The target was a bacterial protein-tyrosine-phosphatase.

Target sequence: MSQTNHQPIRVLFVCLGNICRSPLAEGVFRKLVDEAGLTAHFEIDSAGTGPWHVGEPADRRMQRTARRHGVDLSGHVARQLGREDLARYDHIYVMDRENLEDVLRLDRDGRFRHKVELFRTFDPEPGDGEVPDPYYGGERGFEEVYQIVERTARRLLEHLVSLYKLKETADLSR

Starting antibody Fv, with its heavy (HC) and light (LC) chains each numbered sequentially: VH: EVQLVQSGAEVKKPGASVKVSCKASGYIFTDYSMHWVRQAPGQGLEWMGRINPNSGDTNYAQKFQGRVTMTRDTSISTAYMELSRLRSDDTAVYYCARSDYAYWGQGTLVTVSS VL: QSVLTQPPSVSEAPRQRVTISCSGSSSNIGGFILHWYQQLPGKAPKLLIYYYDHRLAGVSDRFSGSKSGTSASLAISGLQSEDEADYYCAALYLYSFELVFGGGTKLTVL

A model of the two together, with the target as the first chain:
Amino acid sequence: MSQTNHQPIRVLFVCLGNICRSPLAEGVFRKLVDEAGLTAHFEIDSAGTGPWHVGEPADRRMQRTARRHGVDLSGHVARQLGREDLARYDHIYVMDRENLEDVLRLDRDGRFRHKVELFRTFDPEPGDGEVPDPYYGGERGFEEVYQIVERTARRLLEHLVSLYKLKETADLSR
Amino acid sequence: EVQLVQSGAEVKKPGASVKVSCKASGYIFTDYSMHWVRQAPGQGLEWMGRINPNSGDTNYAQKFQGRVTMTRDTSISTAYMELSRLRSDDTAVYYCARSDYAYWGQGTLVTVSS
Amino acid sequence: QSVLTQPPSVSEAPRQRVTISCSGSSSNIGGFILHWYQQLPGKAPKLLIYYYDHRLAGVSDRFSGSKSGTSASLAISGLQSEDEADYYCAALYLYSFELVFGGGTKLTVL
Repeated sequence: MSQTNHQPIRVLFVCLGNICRSPLAEGVFRKLVDEAGLTAHFEIDSAGTGPWHVGEPADRRMQRTARRHGVDLSGHVARQLGREDLARYDHIYVMDRENLEDVLRLDRDGRFRHKVELFRTFDPEPGDGEVPDPYYGGERGFEEVYQIVERTARRLLEHLVSLYKLKETADLSR
Repeated sequence: EVQLVQSGAEVKKPGASVKVSCKASGYIFTDYSMHWVRQAPGQGLEWMGRINPNSGDTNYAQKFQGRVTMTRDTSISTAYMELSRLRSDDTAVYYCARSDYAYWGQGTLVTVSS
Repeated sequence: QSVLTQPPSVSEAPRQRVTISCSGSSSNIGGFILHWYQQLPGKAPKLLIYYYDHRLAGVSDRFSGSKSGTSASLAISGLQSEDEADYYCAALYLYSFELVFGGGTKLTVL
């Protein structure tokens, strides 16, 4: 029998509505994982802390911005974070401190708080450590969010590759 | 650009039903849930429920459960709220609002008088 | 009864600053998100502040929101007569679709 490490690394991105920041982080991270030849090593999803956008697609403005950068969010359907997600996922990355508080409040027993951290801590230029919410702002905010998310997701992938020793399995033929 | 246009004012007797429409334009109707909120004369705002126009799924405030029905017709980008067994304290302006709460209909006055 | 408590009215002179409070009275398991609305007479509510303290695009910087514990505040500086309106806080609960409005605050500019 092959090695017991066939299980994927489960990564969840979380924002408020699951229509802008977390679908983008999911899509960007998935693209980077695929480009690195690591598709089989990851299970990637996103969720929102609030319910009011459940069943909606990703915001069309976010989709347009992502598409300009080769990221396809057209299959996304917003969903709300549940307690079962805290058990299922190995790493949970939240976009801002309000998201962090809300996820930790869902973890009534404190069993999963070690899995939850601010996404933007992986940004080499972290600013205030948060990914701003572009939803109610003007159109230019979506490109700014894309740049933050793309930069951060690259370093996150490097971190997880190192943490799980995936560099021995990376495709070097490219 | 985004517009929510509601049906006109109505006068009803106690025990009747009313159905208010909300026609959306300037965006993809099935992308956003629609909420219904009412305001009695001189009173604050009261949330009634919401509908996901893509799936048809609804959630109603407990106060209105059993009296309110929210539906939609995606072919004409229109949401509906029907309130049955009307009574005088249902006299209010009824608003539709998109799930982002930045776009509201103009309101529909429903008067229930004996 | 409202979950969110607002003063029924506030008044202040032109060019001055006023603060409108909004406080929650119920415990909640998942918390909530709070918005602020302005309602001019005979008009639908207009979103001013979302997510406690973020101004909607096109809203004057005389309007600001803040959060402290289980309370939120709307501040209006440089008061003008056109600011006379009703102001509502609204709570969006994270683990239900329930949306709760405060009772509203009538602002008078004297």

All structures and binding outcomes here were computed rather than measured.

## Candidate 1

Benchmarked against the starting design, HC tyrosine 32 to arginine, in CDR-H1, ranked higher for predicted binding. Tyrosine had only rested against the target's Glu56. Arginine added salt bridges to Glu56 and Asp59 and a hydrogen bond to Tyr135, suggesting that this acidic loop suited a positive charge. This became the parent.

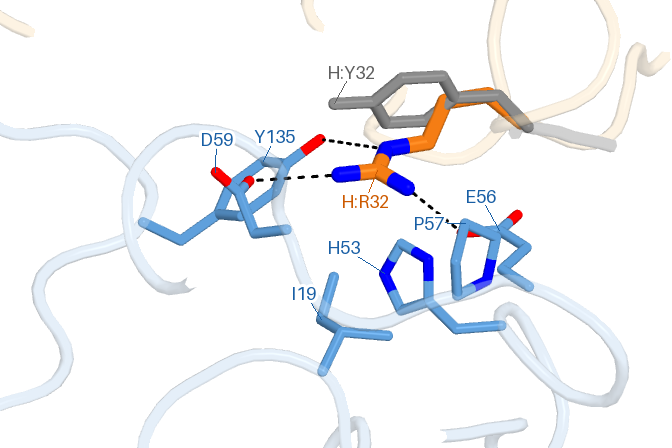
HC tyrosine 32 (gray) to arginine (orange), with target residues including Glu56, Asp59 and Tyr135 in blue. These views use one predicted model apiece and draw its polar contacts as dashes; the text follows the consensus of the predictions, so the two can differ.

## Candidate 2

Introduced into CDR-L3, LC tyrosine 95 to serine left predicted affinity about the same. Serine gave up packing on target Gln80 and Leu106 and a hydrogen bond to the Leu81 backbone, so these apparently mattered little. The parent stayed.

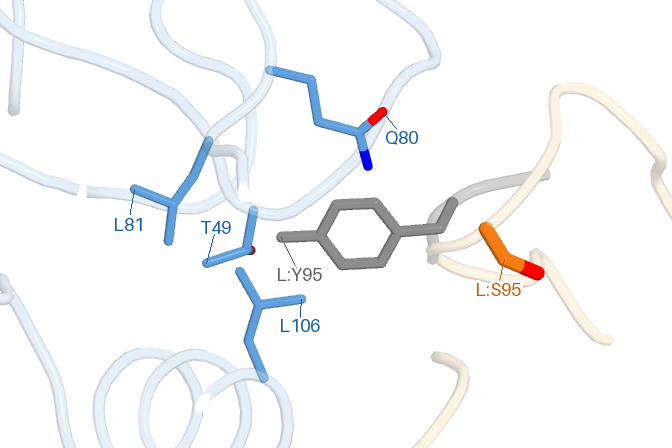
LC tyrosine 95 to serine, near target Gln80, Leu81 and Leu106.

## Candidate 3

On this prediction, HC aspartate 100 to asparagine, in CDR-H3, weakened binding. Both residues packed and hydrogen-bonded with target Tyr135 and Tyr136, so the contacts did not explain the drop, though the lost charge might. The swap was discarded.

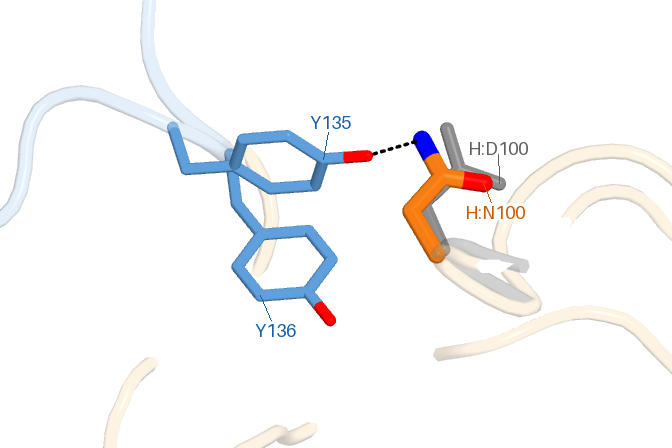
HC aspartate 100 to asparagine, beside target Tyr135 and Tyr136.

## Candidate 4

HC arginine 32 to serine, with LC leucine 92 to valine and LC tyrosine 93 to histidine in CDR-L3, rendered the modelled binder far less potent and was rejected. No reliable complex emerged. The swaps removed arginine's salt bridges, shortened a side chain lying against target Trp52 and replaced one that only grazed Pro51 and Trp52. Their effects could not be separated.

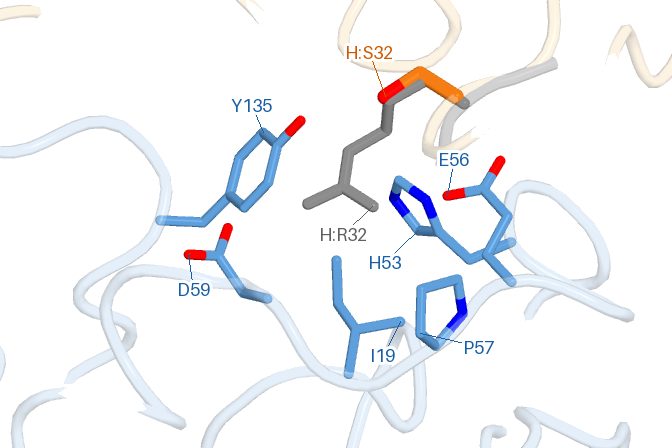
HC arginine 32 to serine, near target Glu56, Asp59 and Tyr135.

## Candidate 5

HC arginine 32 to asparagine, HC alanine 102 to methionine and LC leucine 94 to tyrosine were together roughly neutral for predicted binding. Asparagine traded the salt bridges for a hydrogen bond to target Glu56. Methionine, in CDR-H3, packed on Tyr136, which alanine had hardly reached. Tyrosine, in CDR-L3, kept leucine's packing on Trp52 and Asp102 and added hydrogen bonds to Gln80 and Asp102. Gains may have offset losses, and the parent was retained.

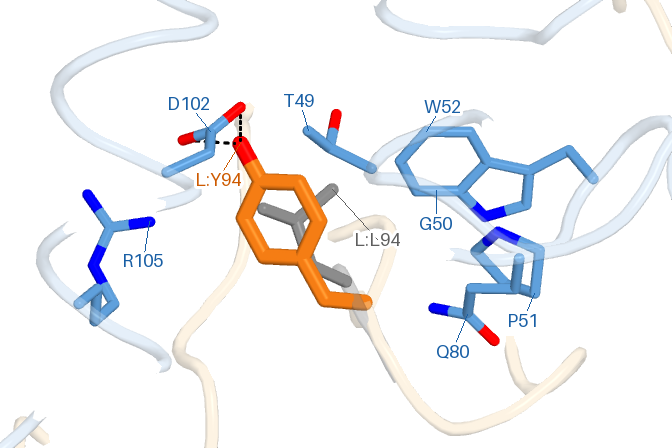
LC leucine 94 to tyrosine, among target Trp52, Gln80 and Asp102.

## Candidate 6

The combination of HC asparagine 52 to serine, HC serine 99 to tyrosine and LC isoleucine 29 to phenylalanine compromised predicted affinity and was dropped. In CDR-H3, tyrosine reached target Trp52 and His53 but gave up serine's hydrogen bond to Glu56. The CDR-H2 serine lost a faint touch on Val54 and Gly55, and the CDR-L1 phenylalanine lost packing on Arg108. No swap could be blamed individually.

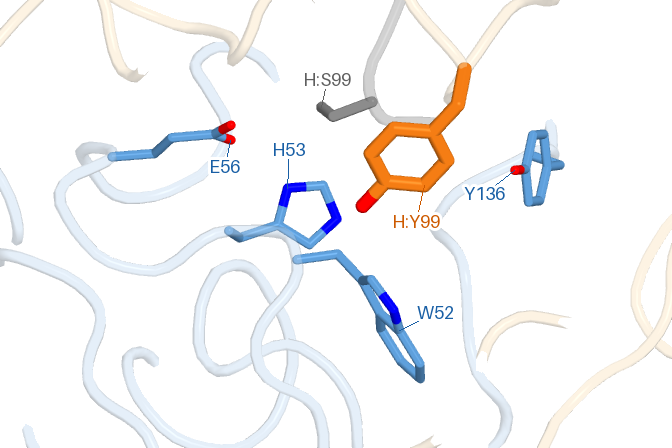
HC serine 99 to tyrosine, near target Trp52, His53 and Glu56.

## Candidate 7

Against the parent, HC aspartate 31 to glutamine, in CDR-H1, ranked far lower for predicted binding and gave no dependable pose. Aspartate had packed on target Pro57 and formed a salt bridge with the helical Arg60. Neutral glutamine could not supply that charge pairing, the likely cause. The parent stood.

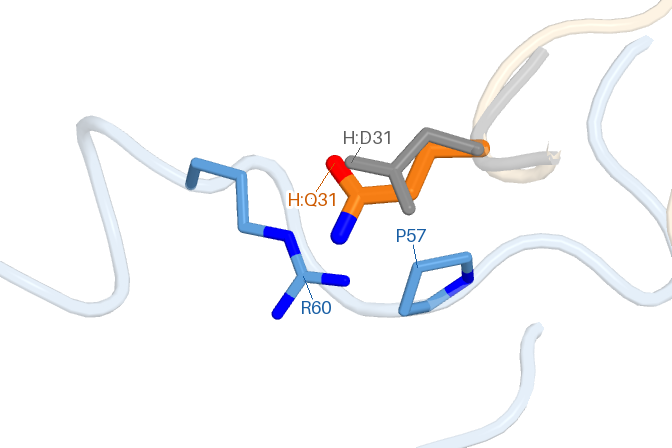
HC aspartate 31 to glutamine, overlaid on the parent's pose beside target Pro57 and Arg60.

## Candidate 8

Introduced together, HC serine 33 to histidine, LC phenylalanine 32 to arginine and LC phenylalanine 97 to tryptophan improved predicted affinity. Histidine, in CDR-H1, kept serine's backbone hydrogen bond to target Glu56, packed on His53 and Glu56, and hydrogen-bonded to the backbone of Trp52 and Val54. Tryptophan, in CDR-L3, extended packing from Pro51 to Trp52 and Val54. Neither residue at LC 32, in CDR-L1, made a lasting contact. Fuller coverage of the Trp52 loop plausibly helped, though no swap was isolated. All three entered the parent.

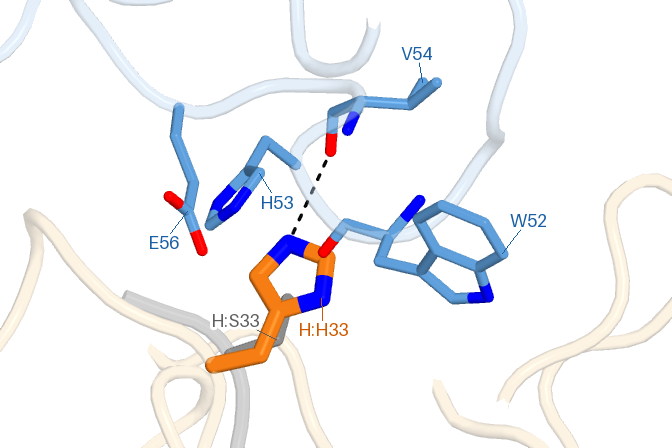
HC serine 33 to histidine, against target Trp52, His53, Val54 and Glu56.

## Candidate 9

In the prediction, HC aspartate 100 to lysine made binding weaker. Lysine added packing on target His53, but both it and HC Arg32 lacked the parent's hydrogen bonds to Tyr135. Taken with the asparagine result, this suggested a preference for negative charge here. Aspartate was kept.

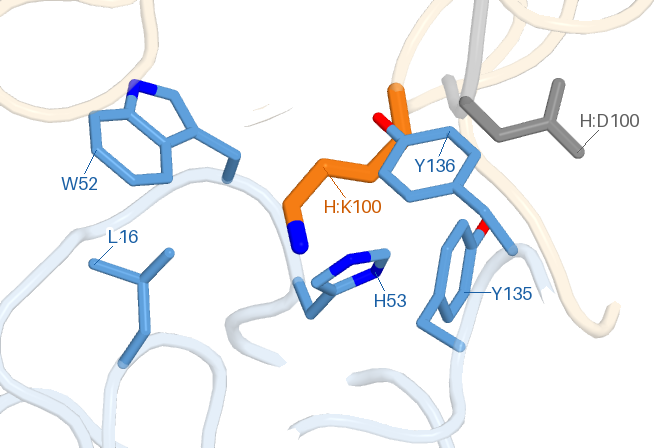
HC aspartate 100 to lysine, near target His53, Tyr135 and Tyr136.

## Candidate 10

LC tyrosine 51 to asparagine, in CDR-L2, rendered the modelled binder more potent. Tyrosine had packed on target Leu16, Asp133 and Tyr136 and hydrogen-bonded to Asp133, whereas asparagine merely brushed Glu98. Framework LC Lys67 also lost its salt bridge to Glu98. These losses did not explain the gain, but LC Arg32 now packed on Trp52, so removing bulk may have let it settle. The swap was carried forward.

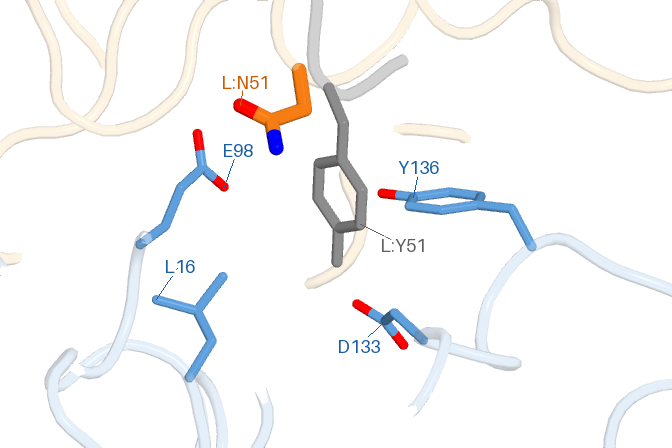
LC tyrosine 51 to asparagine, near target Leu16, Glu98, Asp133 and Tyr136.

## Candidate 11

HC arginine 32 to leucine was a heavy loser for predicted binding. Leucine packed on target Arg61 and Tyr135 but could not replace the salt bridges to Glu56 and Asp59. The pose shifted, and HC Ile28 and HC Asp31 lost their packing on Arg60. Arginine had apparently helped position the loop despite the like charge of nearby Arg61, and it was retained.

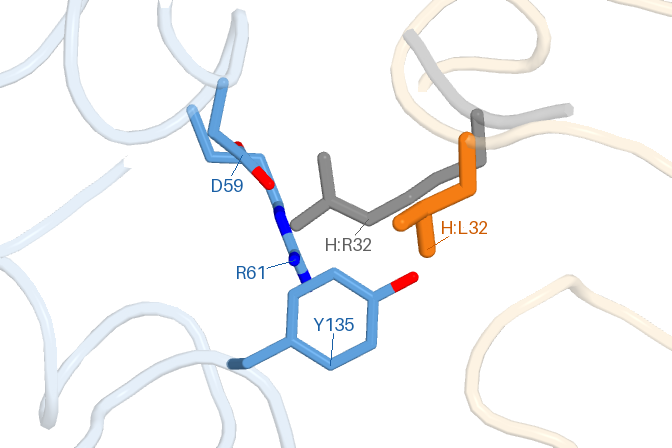
HC arginine 32 to leucine, with the parent overlaid on the new pose near target Asp59, Arg61 and Tyr135.

## Candidate 12

Combining HC arginine 32 to valine, LC leucine 56 to aspartate and LC leucine 94 to phenylalanine severely compromised predicted affinity, leaving no credible pose. Arginine's loss fitted the previous result. However, the other swaps put a charge where CDR-L2 had packed on target Tyr136 and added bulk beside Thr49, Trp52 and Asp102, so either could have contributed. None was kept.

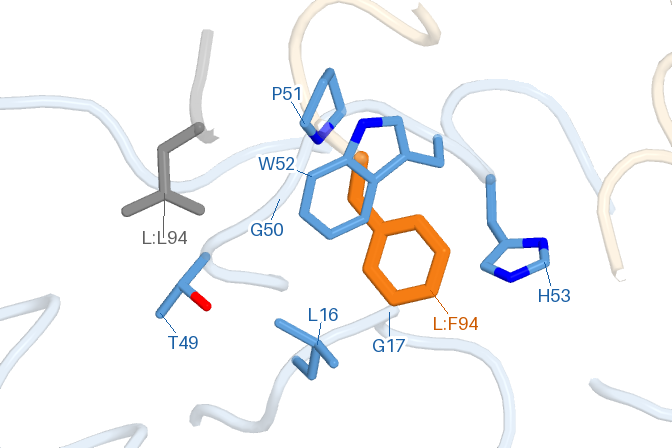
LC leucine 94 to phenylalanine, overlaid on the parent's pose near target Thr49, Pro51 and Trp52.

## Candidate 13

Benchmarked against the parent, LC arginine 32 to tyrosine, LC isoleucine 33 to valine and LC leucine 92 to glutamate together ranked far lower for predicted binding. In the parent, LC Arg32 by now lay on target Trp52 and formed salt bridges with the helical Glu98 and Asp102. Tyrosine held none of these contacts. Valine still touched Leu16 and Trp52, and glutamate still touched Trp52, though its charge probably suited that ring poorly. Either electrostatic change could have hurt, and the candidate was discarded.

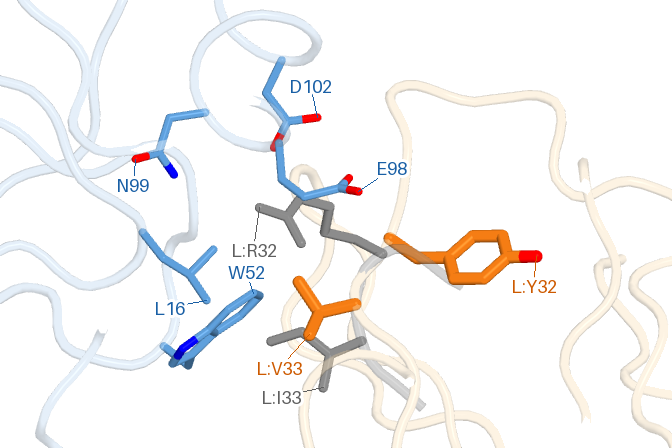
LC arginine 32 to tyrosine and LC isoleucine 33 to valine, near target Leu16, Trp52, Glu98 and Asp102.

## Candidate 14

Introduced alone, HC histidine 33 to aspartate sharply reduced predicted affinity, and no convincing complex formed. The swap removed a ring that had packed on target His53 and Glu56 and hydrogen-bonded to the Val54 backbone. It probably also brought repulsion from Glu56. Histidine stayed.

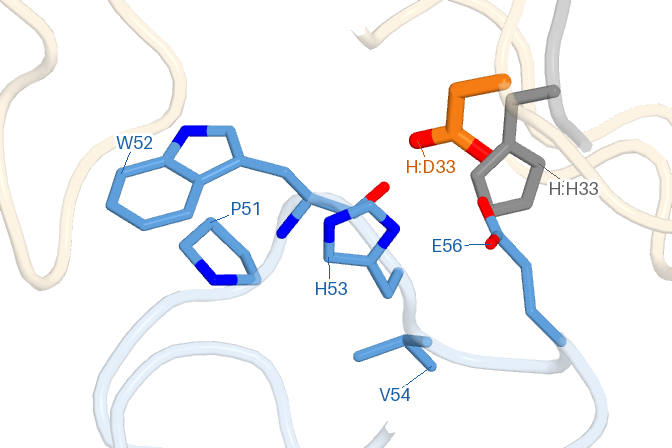
HC histidine 33 to aspartate, beside target His53, Val54 and Glu56.

## Candidate 15

On this prediction, LC tyrosine 95 to leucine made little difference to binding. Leucine lost the packing on target Gln80, apparently as cheaply as serine had. The parent was unchanged.

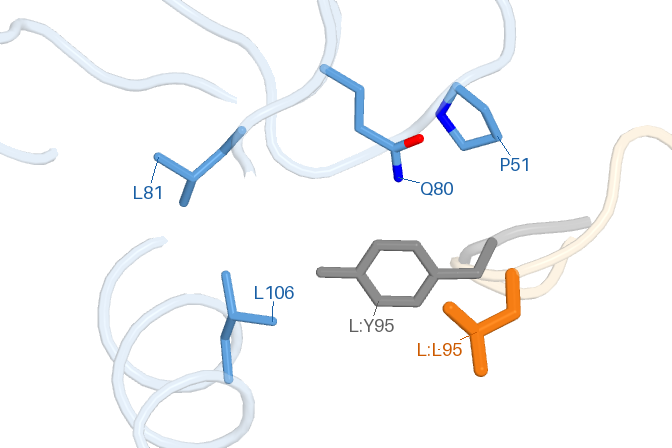
LC tyrosine 95 to leucine, near target Gln80, Leu81 and Leu106.

## Final design and target preferences

Candidate 10 was the best overall, with far better predicted binding than the start. It carried HC Arg32, HC His33, LC Arg32, LC Asn51 and LC Trp97.

Final sequence: VH: EVQLVQSGAEVKKPGASVKVSCKASGYIFTDRHMHWVRQAPGQGLEWMGRINPNSGDTNYAQKFQGRVTMTRDTSISTAYMELSRLRSDDTAVYYCARSDYAYWGQGTLVTVSS VL: QSVLTQPPSVSEAPRQRVTISCSGSSSNIGGRILHWYQQLPGKAPKLLIYNYDHRLAGVSDRFSGSKSGTSASLAISGLQSEDEADYYCAALYLYSWELVFGGGTKLTVL

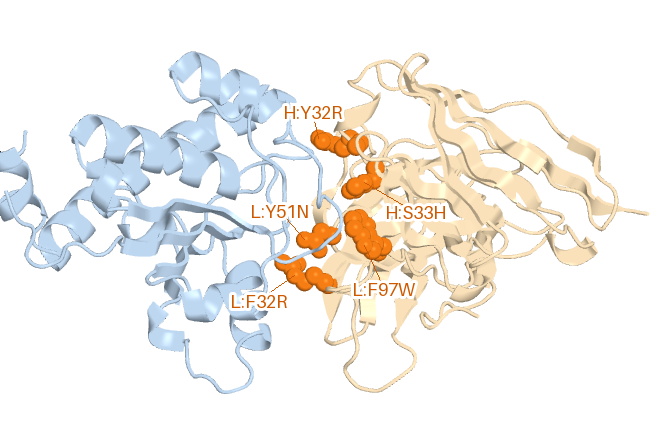
The final complex, with the target pale blue, the binder pale orange and side chains changed from the start as orange spheres.

The predictions favored a CDR-H1 matched to the target's charges: aspartate at HC 31 for Arg60, arginine at HC 32 for Glu56 and Asp59, and histidine at HC 33 along His53 to Glu56. They also favored aspartate at HC 100 beside Tyr135 and Tyr136, and asparagine over the bulkier tyrosine at LC 51. Evidence from combined swaps supported arginine at LC 32 for Glu98 and Asp102, tryptophan at LC 97 with hydrophobic neighbors around Trp52, and a small hydrogen-bonding residue at HC 99. LC 95 tolerated change.

The changes to avoid, on these predictions, were removing the negative charge at HC 31 or HC 100, placing an aliphatic side chain at HC 32, and putting an acid at HC 33.